# Shaping a Minibinder for Enhancer of Rudimentary Homolog

Our target is Enhancer of rudimentary homolog, from the mojavensis species complex: MPHIIVLLQSTHHWASRTYLEYESIDDCMDALCRIFEGFMRLKNLYVDNKNYLLELFNFLDTLEDISCVVMQGDSNMYTPHNKLWIKEQLFLRLDRLDCDGMGY

Our starting point is an 86-residue minibinder: RSALEVARSIFARRRDGGVGRPTEFTIPLADGSTVSFALIPNPASDRALLLIYRENPDGTATLEVLRITKAQAEEARRELERLLAQ

This is the structural model for those sequences.
């Protein structure tokens, strides 16, 4: 069973519902970033590093719905989390990566 | 917000599948608990999720996730529709 599952509906059409499975929260957050960047490239839009997080959060807000469920221990029981929690995890992930990328 | 409120929003969004078959079902039990079922197909594969949410009268809740095939999801949908139509 995957550690985290993202529940996603991209448009108001229920047929746009899907789910994405990841083996860690970090993998999930990295994948959400890649989806966002792919969307921006498809639209011929550039992602400004200074506004990256803001633009990422705006992208999530364009989705009809996004939430996730995180595995409890090593079981088939899951804890649901909303978009705010996802935004918090994205902030924490990007902050760690930025700190690791700081030279000096 | 509590995990309970988030889970309720997942299931309370009874979308309509209204263009198609229902994807969410809720069954009240005699002890005052409820069990809700949601079927989420993966458009890119033969897989689907079955989400089983139980809410007890004491305010505790559980969410179970099962990976199933779309054929199994269709059979489950039909059985749930049959039971709820009685």

Every structure and binding effect we discuss is a computed prediction, not a measurement.

The site consists mostly of the target's strands. The binder's fourth strand pairs with the backbone of target Asn76 and Tyr78, its first helix lies over target Pro80 and Leu7, and its middle strands cover target Ile5 and Tyr19. Salt bridges reach target Arg17, Glu21 and Asp65. We build each design on the best so far, which we call the template, and judge it against that.

## 1. A7S + N42W

On the matter of A7S + N42W, predicted binding suffers badly, and no reliable pose emerges. In the template, the binder's helical Ala7 rests on target Pro80, and its loop residue Asn42 on target Tyr19. Serine puts a hydroxyl into a nonpolar contact, while tryptophan needs far more room than asparagine. Either could be responsible.

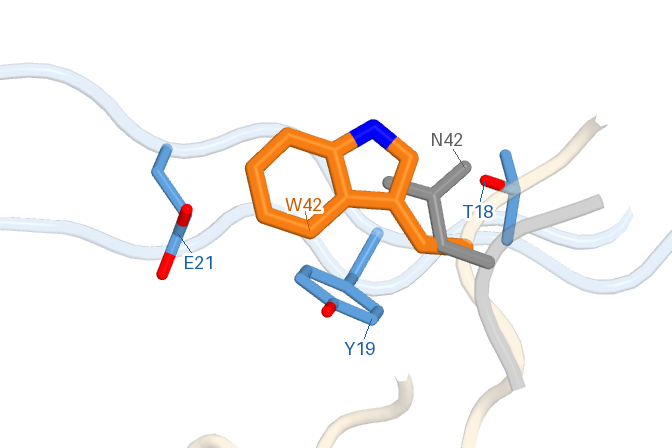
N42W is overlaid on the earlier pose near target Thr18, Tyr19 and Glu21, with the old side chain gray, the new one orange and target residues blue. Only one of the repeated predictions is pictured each time, with dashes for its possible hydrogen bonds; a bond that most other predictions lack is treated as absent in the text.

## 2. E24W + E64M

The E24W + E64M design is thought to leave our binder about as able to bind as the template. In the binder's first strand, tryptophan gives up Glu24's salt bridge to target Arg17 and finds no lasting partner. In the fourth, Met64 still lies against target Asn76 and Met77, but loses glutamate's hydrogen bond to Asn76. Both polar links appear dispensable, although a new contact between binder Ile40 and target Leu7 may compensate.

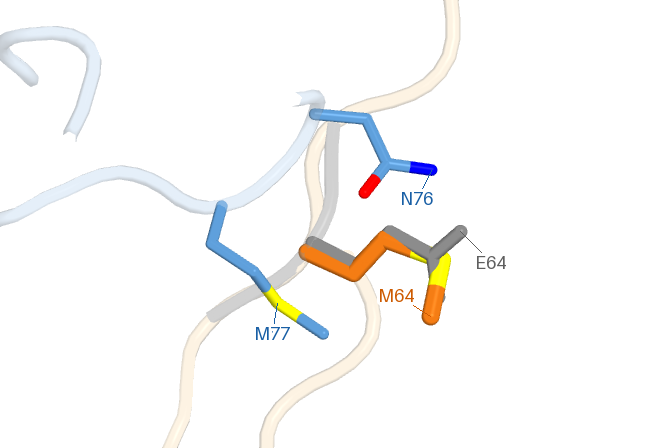
E64M is shown beside target Asn76 and Met77.

## 3. R13L + L63Y

Regarding the target, R13L + L63Y is predicted to be a far worse binder than the template, with no dependable pose. Leucine cannot form the salt bridge that binder Arg13, in a loop, makes with target Asp65. Meanwhile, binder Leu63 in the fourth strand nestles among target Val69, Tyr78 and Pro80, where a larger, polar-tipped tyrosine may not fit. We cannot separate these effects.

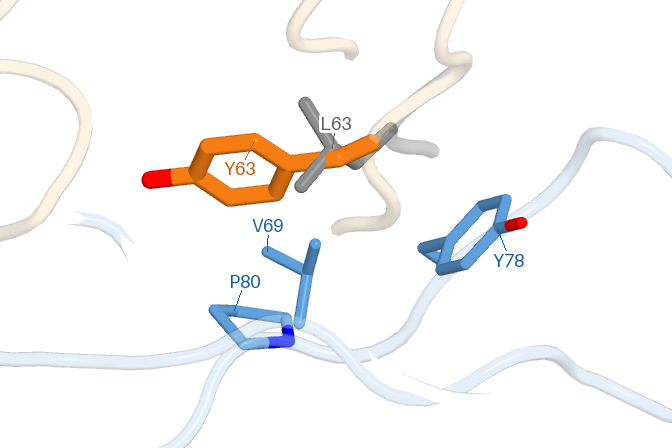
L63Y is shown among target Val69, Tyr78 and Pro80.

## 4. T62N

Once T62N is made, the binder is expected to grip more loosely than the template. Both side chains merely graze target Met77, so direct contact explains little. Elsewhere, binder Pro43 and Arg67 leave target Thr18 and Met1, though binder Asn42 gains a hydrogen bond to target Tyr19's backbone. Threonine suits strands better than asparagine does, so perhaps it steadies the binder's fourth strand.

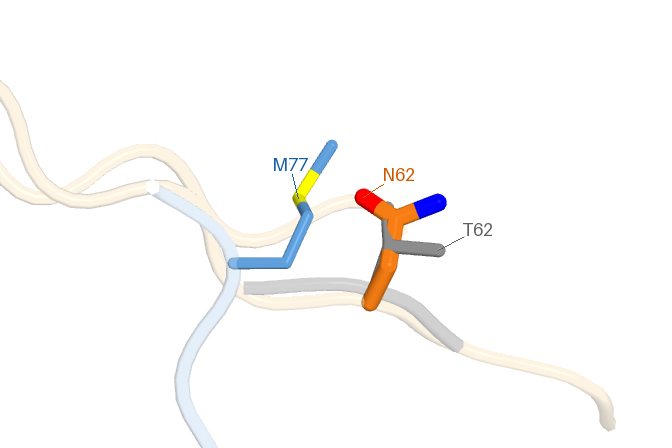
T62N is shown next to target Met77.

## 5. V65M

So, V65M versus the template: predicted binding is far weaker, and the model settles on no trustworthy pose. Binder Val65, in the fourth strand, sits against target Met1 and Tyr78 while its backbone bonds to target Asn76. Valine is compact and favors strands; a long, flexible methionine plausibly crowds this pairing.

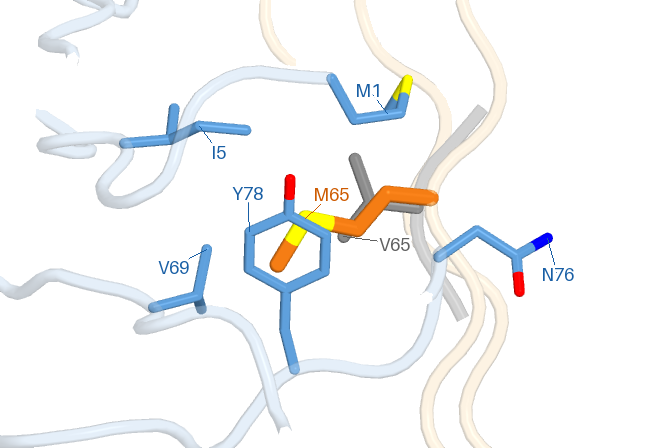
V65M is overlaid on the earlier pose, near target Met1, Ile5, Val69, Asn76 and Tyr78.

## 6. V6I + L49A

With V6I + L49A, modelled binding suffers greatly. In the binder's helix, Ile6 touches target Pro80, His81 and Asn82, just as valine does. In its third strand, Ala49 keeps target Tyr19 but no longer reaches target Ile5, and binder Arg67 slips off target Met1. A hydrophobic gap left by leucine is a tempting explanation, but extra bulk at position 6 could also matter.

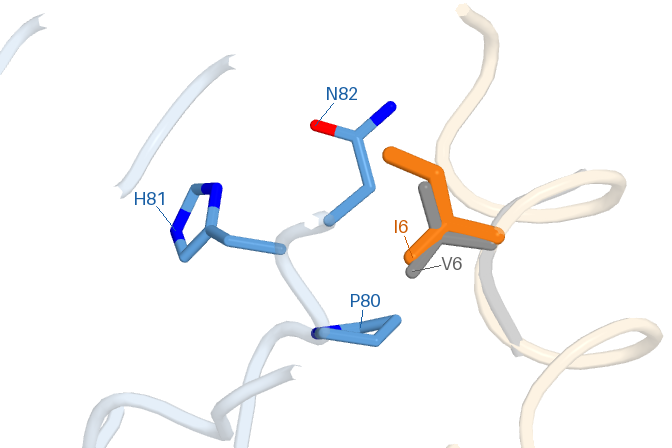
V6I is shown against target Pro80, His81 and Asn82.

## 7. R1I

We expect R1I to leave the binder about as able to bind as before. At the binder's very tip, arginine and isoleucine alike only brush target Asn82, which probably explains why losing the charge matters so little. Farther away, binder Arg67 picks up target Pro2, and binder Glu24 loses its bridge to target Arg17.

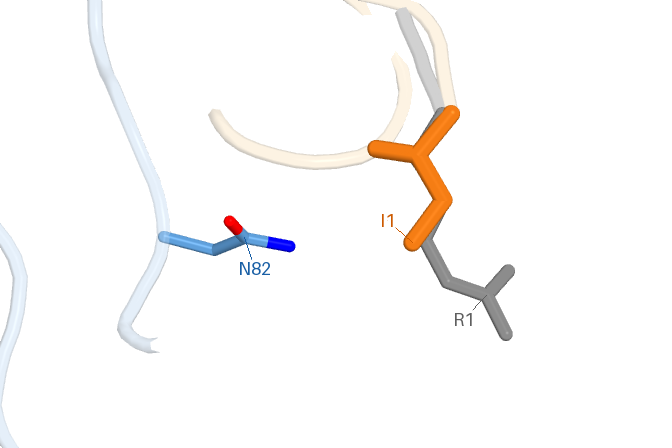
R1I is shown near target Asn82.

## 8. R1H

For this target, R1H is computed to be about as good a binder as the template. Histidine, too, just skims target Asn82, while binder Ile40 adds a contact with target Leu7. Charged, aliphatic and aromatic side chains all fare alike here, suggesting that the binder's first position contributes little.

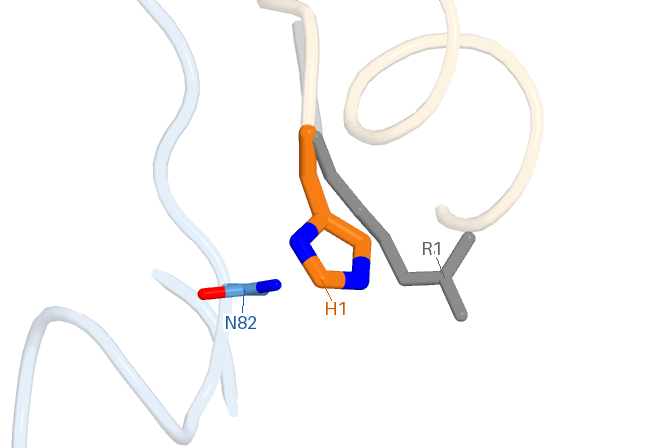
R1H is shown near target Asn82.

## 9. V6A + S9R

Once V6A + S9R is made, the binder should, by prediction, grip more tightly than the template. Both replacements lie in the binder's first helix. Ala6 keeps valine's contacts with target Pro80, His81 and Asn82. Where Ser9 has no steady partner, the long, positive Arg9 reaches target Asp65 and forms a salt bridge. Binder Arg14 now bridges to that aspartate too, and binder Ile40 meets target Leu7.

Charge pairing may drive the gain, or alanine may let the helix seat better; neither replacement is tested alone. We carry both forward as our new template.

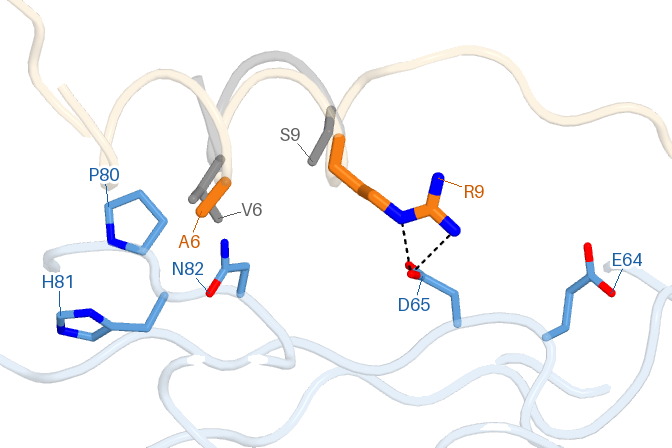
V6A + S9R is shown with target Glu64, Asp65, Pro80, His81 and Asn82.

## 10. L49R

So, L49R against this template: the design is predicted to bind far more weakly, and no convincing pose is found. Binder Leu49, in the third strand, covers target Ile5 and Tyr19, and arginine would push a charge onto that hydrophobic patch. Together with the earlier alanine design, this suggests the position needs a nonpolar side chain with some reach.

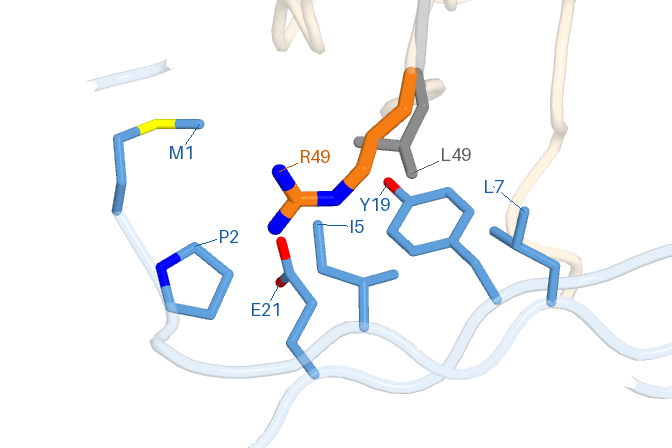
L49R is overlaid on the earlier pose, near target Ile5, Leu7, Tyr19 and Glu21.

## 11. T23E + E64F

As for T23E + E64F, predicted binding suffers. In a binder loop, Glu23 stays against target Trp14 but loses threonine's hydrogen bond to target Arg17, with no salt bridge in exchange. Binder Phe64 keeps target Asn76 and Met77 without the hydrogen bond, and neighboring Val65 loses target Met1. The Met64 design lacks that same Asn76 bond at no evident cost, so the rigid ring or the loop replacement seems a likelier cause.

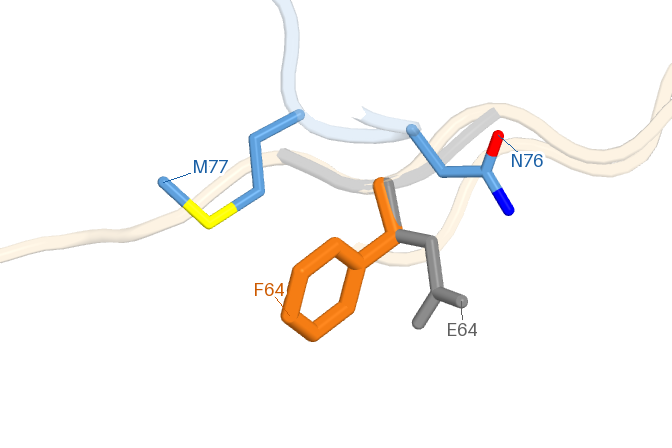
E64F is shown beside target Asn76 and Met77.

## 12. A3E

The A3E replacement is thought to leave the binder better able to bind than the template. Near the start of the binder's helix, Ala3 touches target Pro80, whereas the longer Glu3 lies against target Thr79. Binder Ile10 also gains a backbone hydrogen bond to target Arg17, and binder Arg14 a hydrogen bond to target Gln9.

Glutamate makes no salt bridge here. Its charge suits a helix's first turn, so it may help by steadying or repositioning the helix. This design becomes our template.

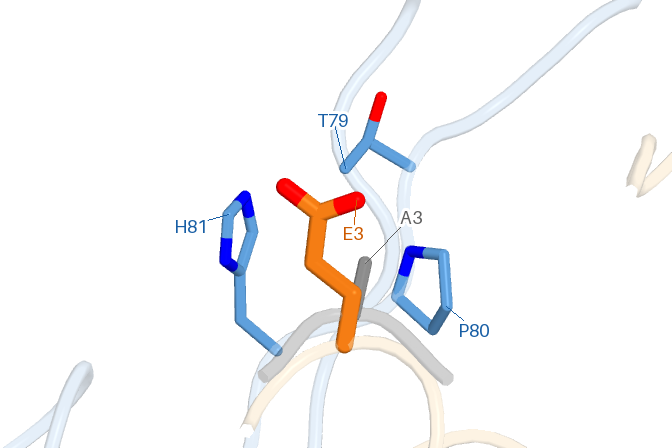
A3E is shown alongside target Thr79, Pro80 and His81.

## 13. I10W

Regarding the target, I10W is modelled as a much poorer binder than the template. The binder's helical Ile10 sits on target Leu7 and Ser67. Tryptophan spreads across target Leu7, Leu8 and Arg17, and hydrogen-bonds to Ser67. But binder Ala6 comes away from target Pro80 and His81, and binder Arg14 loses target Gln9. The big ring seems to pry the helix out of place: local contacts can come at the neighbors' expense.

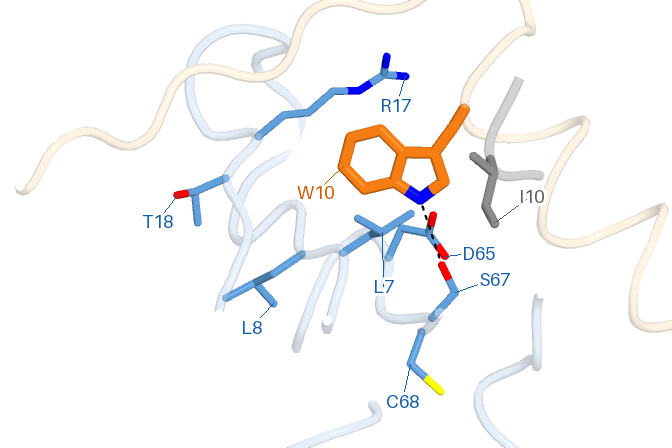
I10W is shown among target Leu7, Leu8, Arg17 and Ser67.

## 14. I10V + P41A

With I10V + P41A in place, the expected grip is far looser than the template's. Binder Val10 retains target Leu7 but loses Ser67 and the backbone bond to Arg17. Binder Arg9 and Arg14 also let go of target Asp65 and Gln9, respectively. In the binder's second strand, Ala41, like proline, hardly reaches target Arg17, Thr18 and Tyr19. Valine may underfill its spot, though removing a rigid proline could also unsettle the fold.

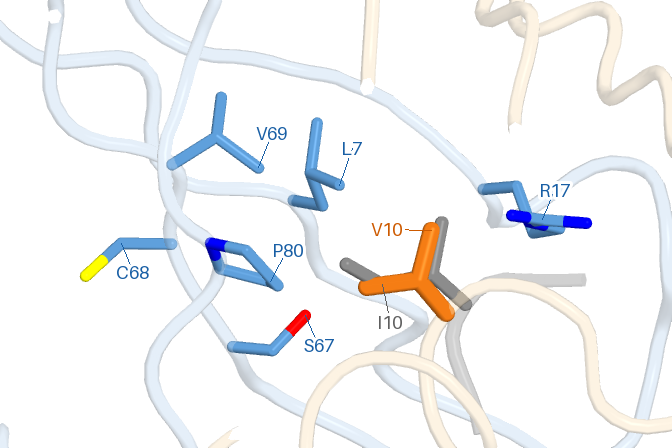
I10V is shown near target Leu7, Arg17, Ser67 and Val69.

## 15. R14L + S36Y

So, R14L + S36Y versus the template: computed binding is much weaker. In the loop after the binder's helix, Leu14 still touches target Arg17 and removes a clash of like charges. Yet it forfeits the salt bridge to target Asp65 and the hydrogen bond to target Gln9, and binder Asp16 leaves target His13 and Trp14. Position 36, in the binder's second strand, has no lasting target contact with either side chain. We therefore suspect the arginine's loss, without having isolated it.

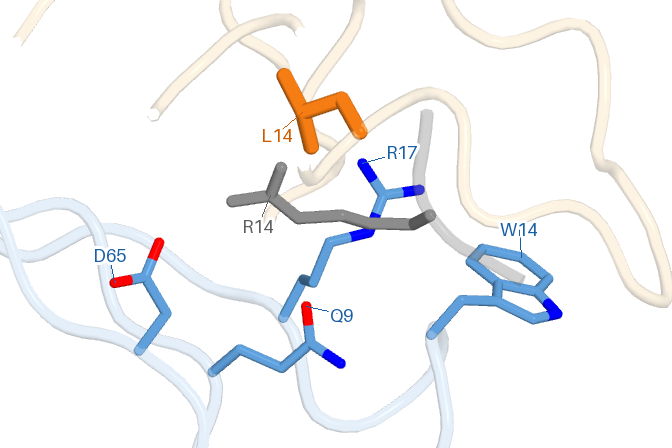
R14L is shown with target Gln9, Trp14, Arg17 and Asp65.

## 16. P43R

On the matter of P43R, predicted binding is essentially unaffected. The binder's loop residue Pro43 rests on target Thr18; arginine keeps that contact, adds a backbone hydrogen bond there and reaches target Ser16. Binder Leu39 and Asn42 gain hydrogen bonds too, but binder Ile10 loses its bond to target Arg17, and binder Asp16 leaves target His13. Gains and losses may cancel, and we keep the template.

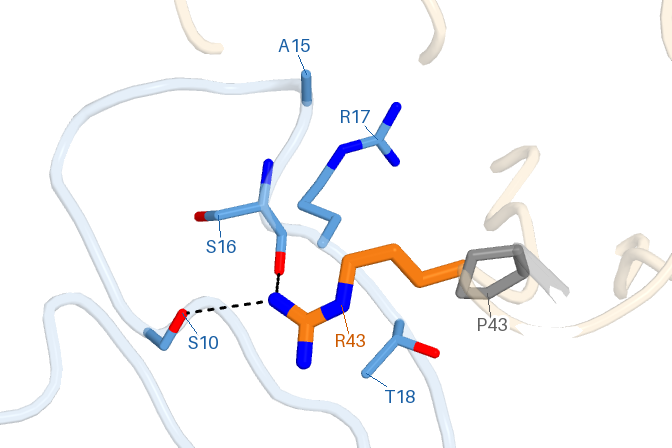
P43R is shown near target Ser16, Arg17 and Thr18.

## 17. S2P + P43R

The S2P + P43R design is thought to bind about as well as the template. At the start of the binder's helix, where proline is often tolerated, Pro2 only grazes target Asn82, as serine does. Binder Arg43 again adds target Ser16 and a backbone bond to Thr18, and now touches target Arg17. Against that, binder Ile10 and Arg14 lose their hydrogen bonds to target Arg17 and Gln9. Again, this looks like an even trade.

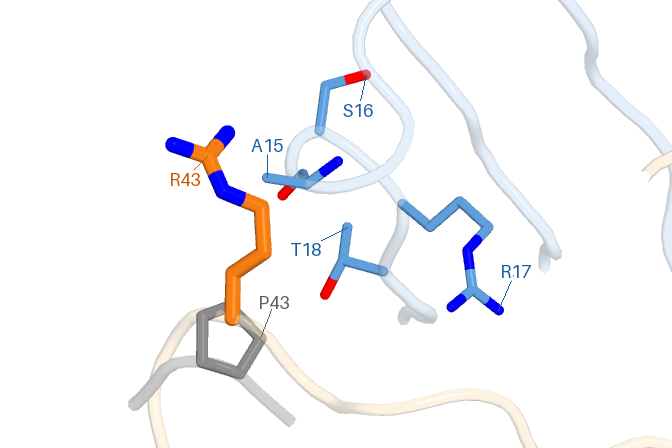
P43R is shown with target Ala15, Ser16, Arg17 and Thr18.

## What the target asks of a binder

Our best design overall is design 12, carrying A3E + V6A + S9R. It is predicted to bind far better than the starting binder, with a confidently modelled interface.

Here is its sequence: RSELEAARRIFARRRDGGVGRPTEFTIPLADGSTVSFALIPNPASDRALLLIYRENPDGTATLEVLRITKAQAEEARRELERLLAQ

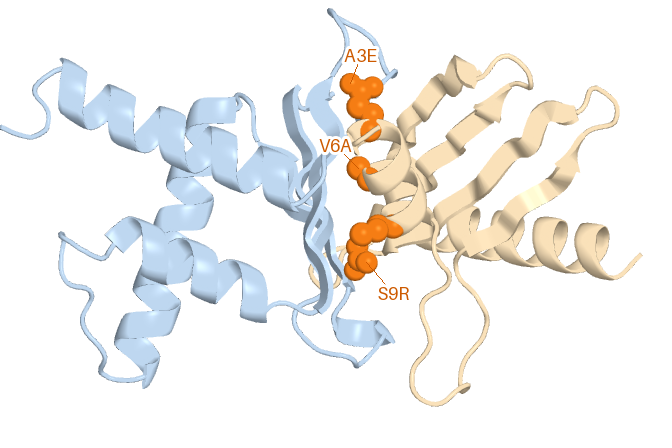
The final complex is shown with the target pale blue, the binder pale orange and the side chains that differ from the start as orange spheres.

The predictions favor a closely fitted hydrophobic center. That means binder Ile10 on target Leu7, binder Leu49 on target Ile5 and Tyr19, and a compact Val65 against target Tyr78, in a strand paired with the target's backbone. Binder Leu63 belongs here too, though its only replacement comes in a pair.

Around that center, they favor binder Arg9 and Arg14 facing target Asp65 and a small Ala6 over target Pro80, all on evidence from paired replacements. They also favor Glu3 near the helix's start and Thr62 in the fourth strand. Binder positions 1, 2 and 43 appear tolerant of the replacements tried.

The predictions warn against a bulky ring at binder position 10, a charge at 49, methionine at 65 and, less certainly, shrinking 10 or 49. In these models, an added contact is worth little if it displaces the ones around it.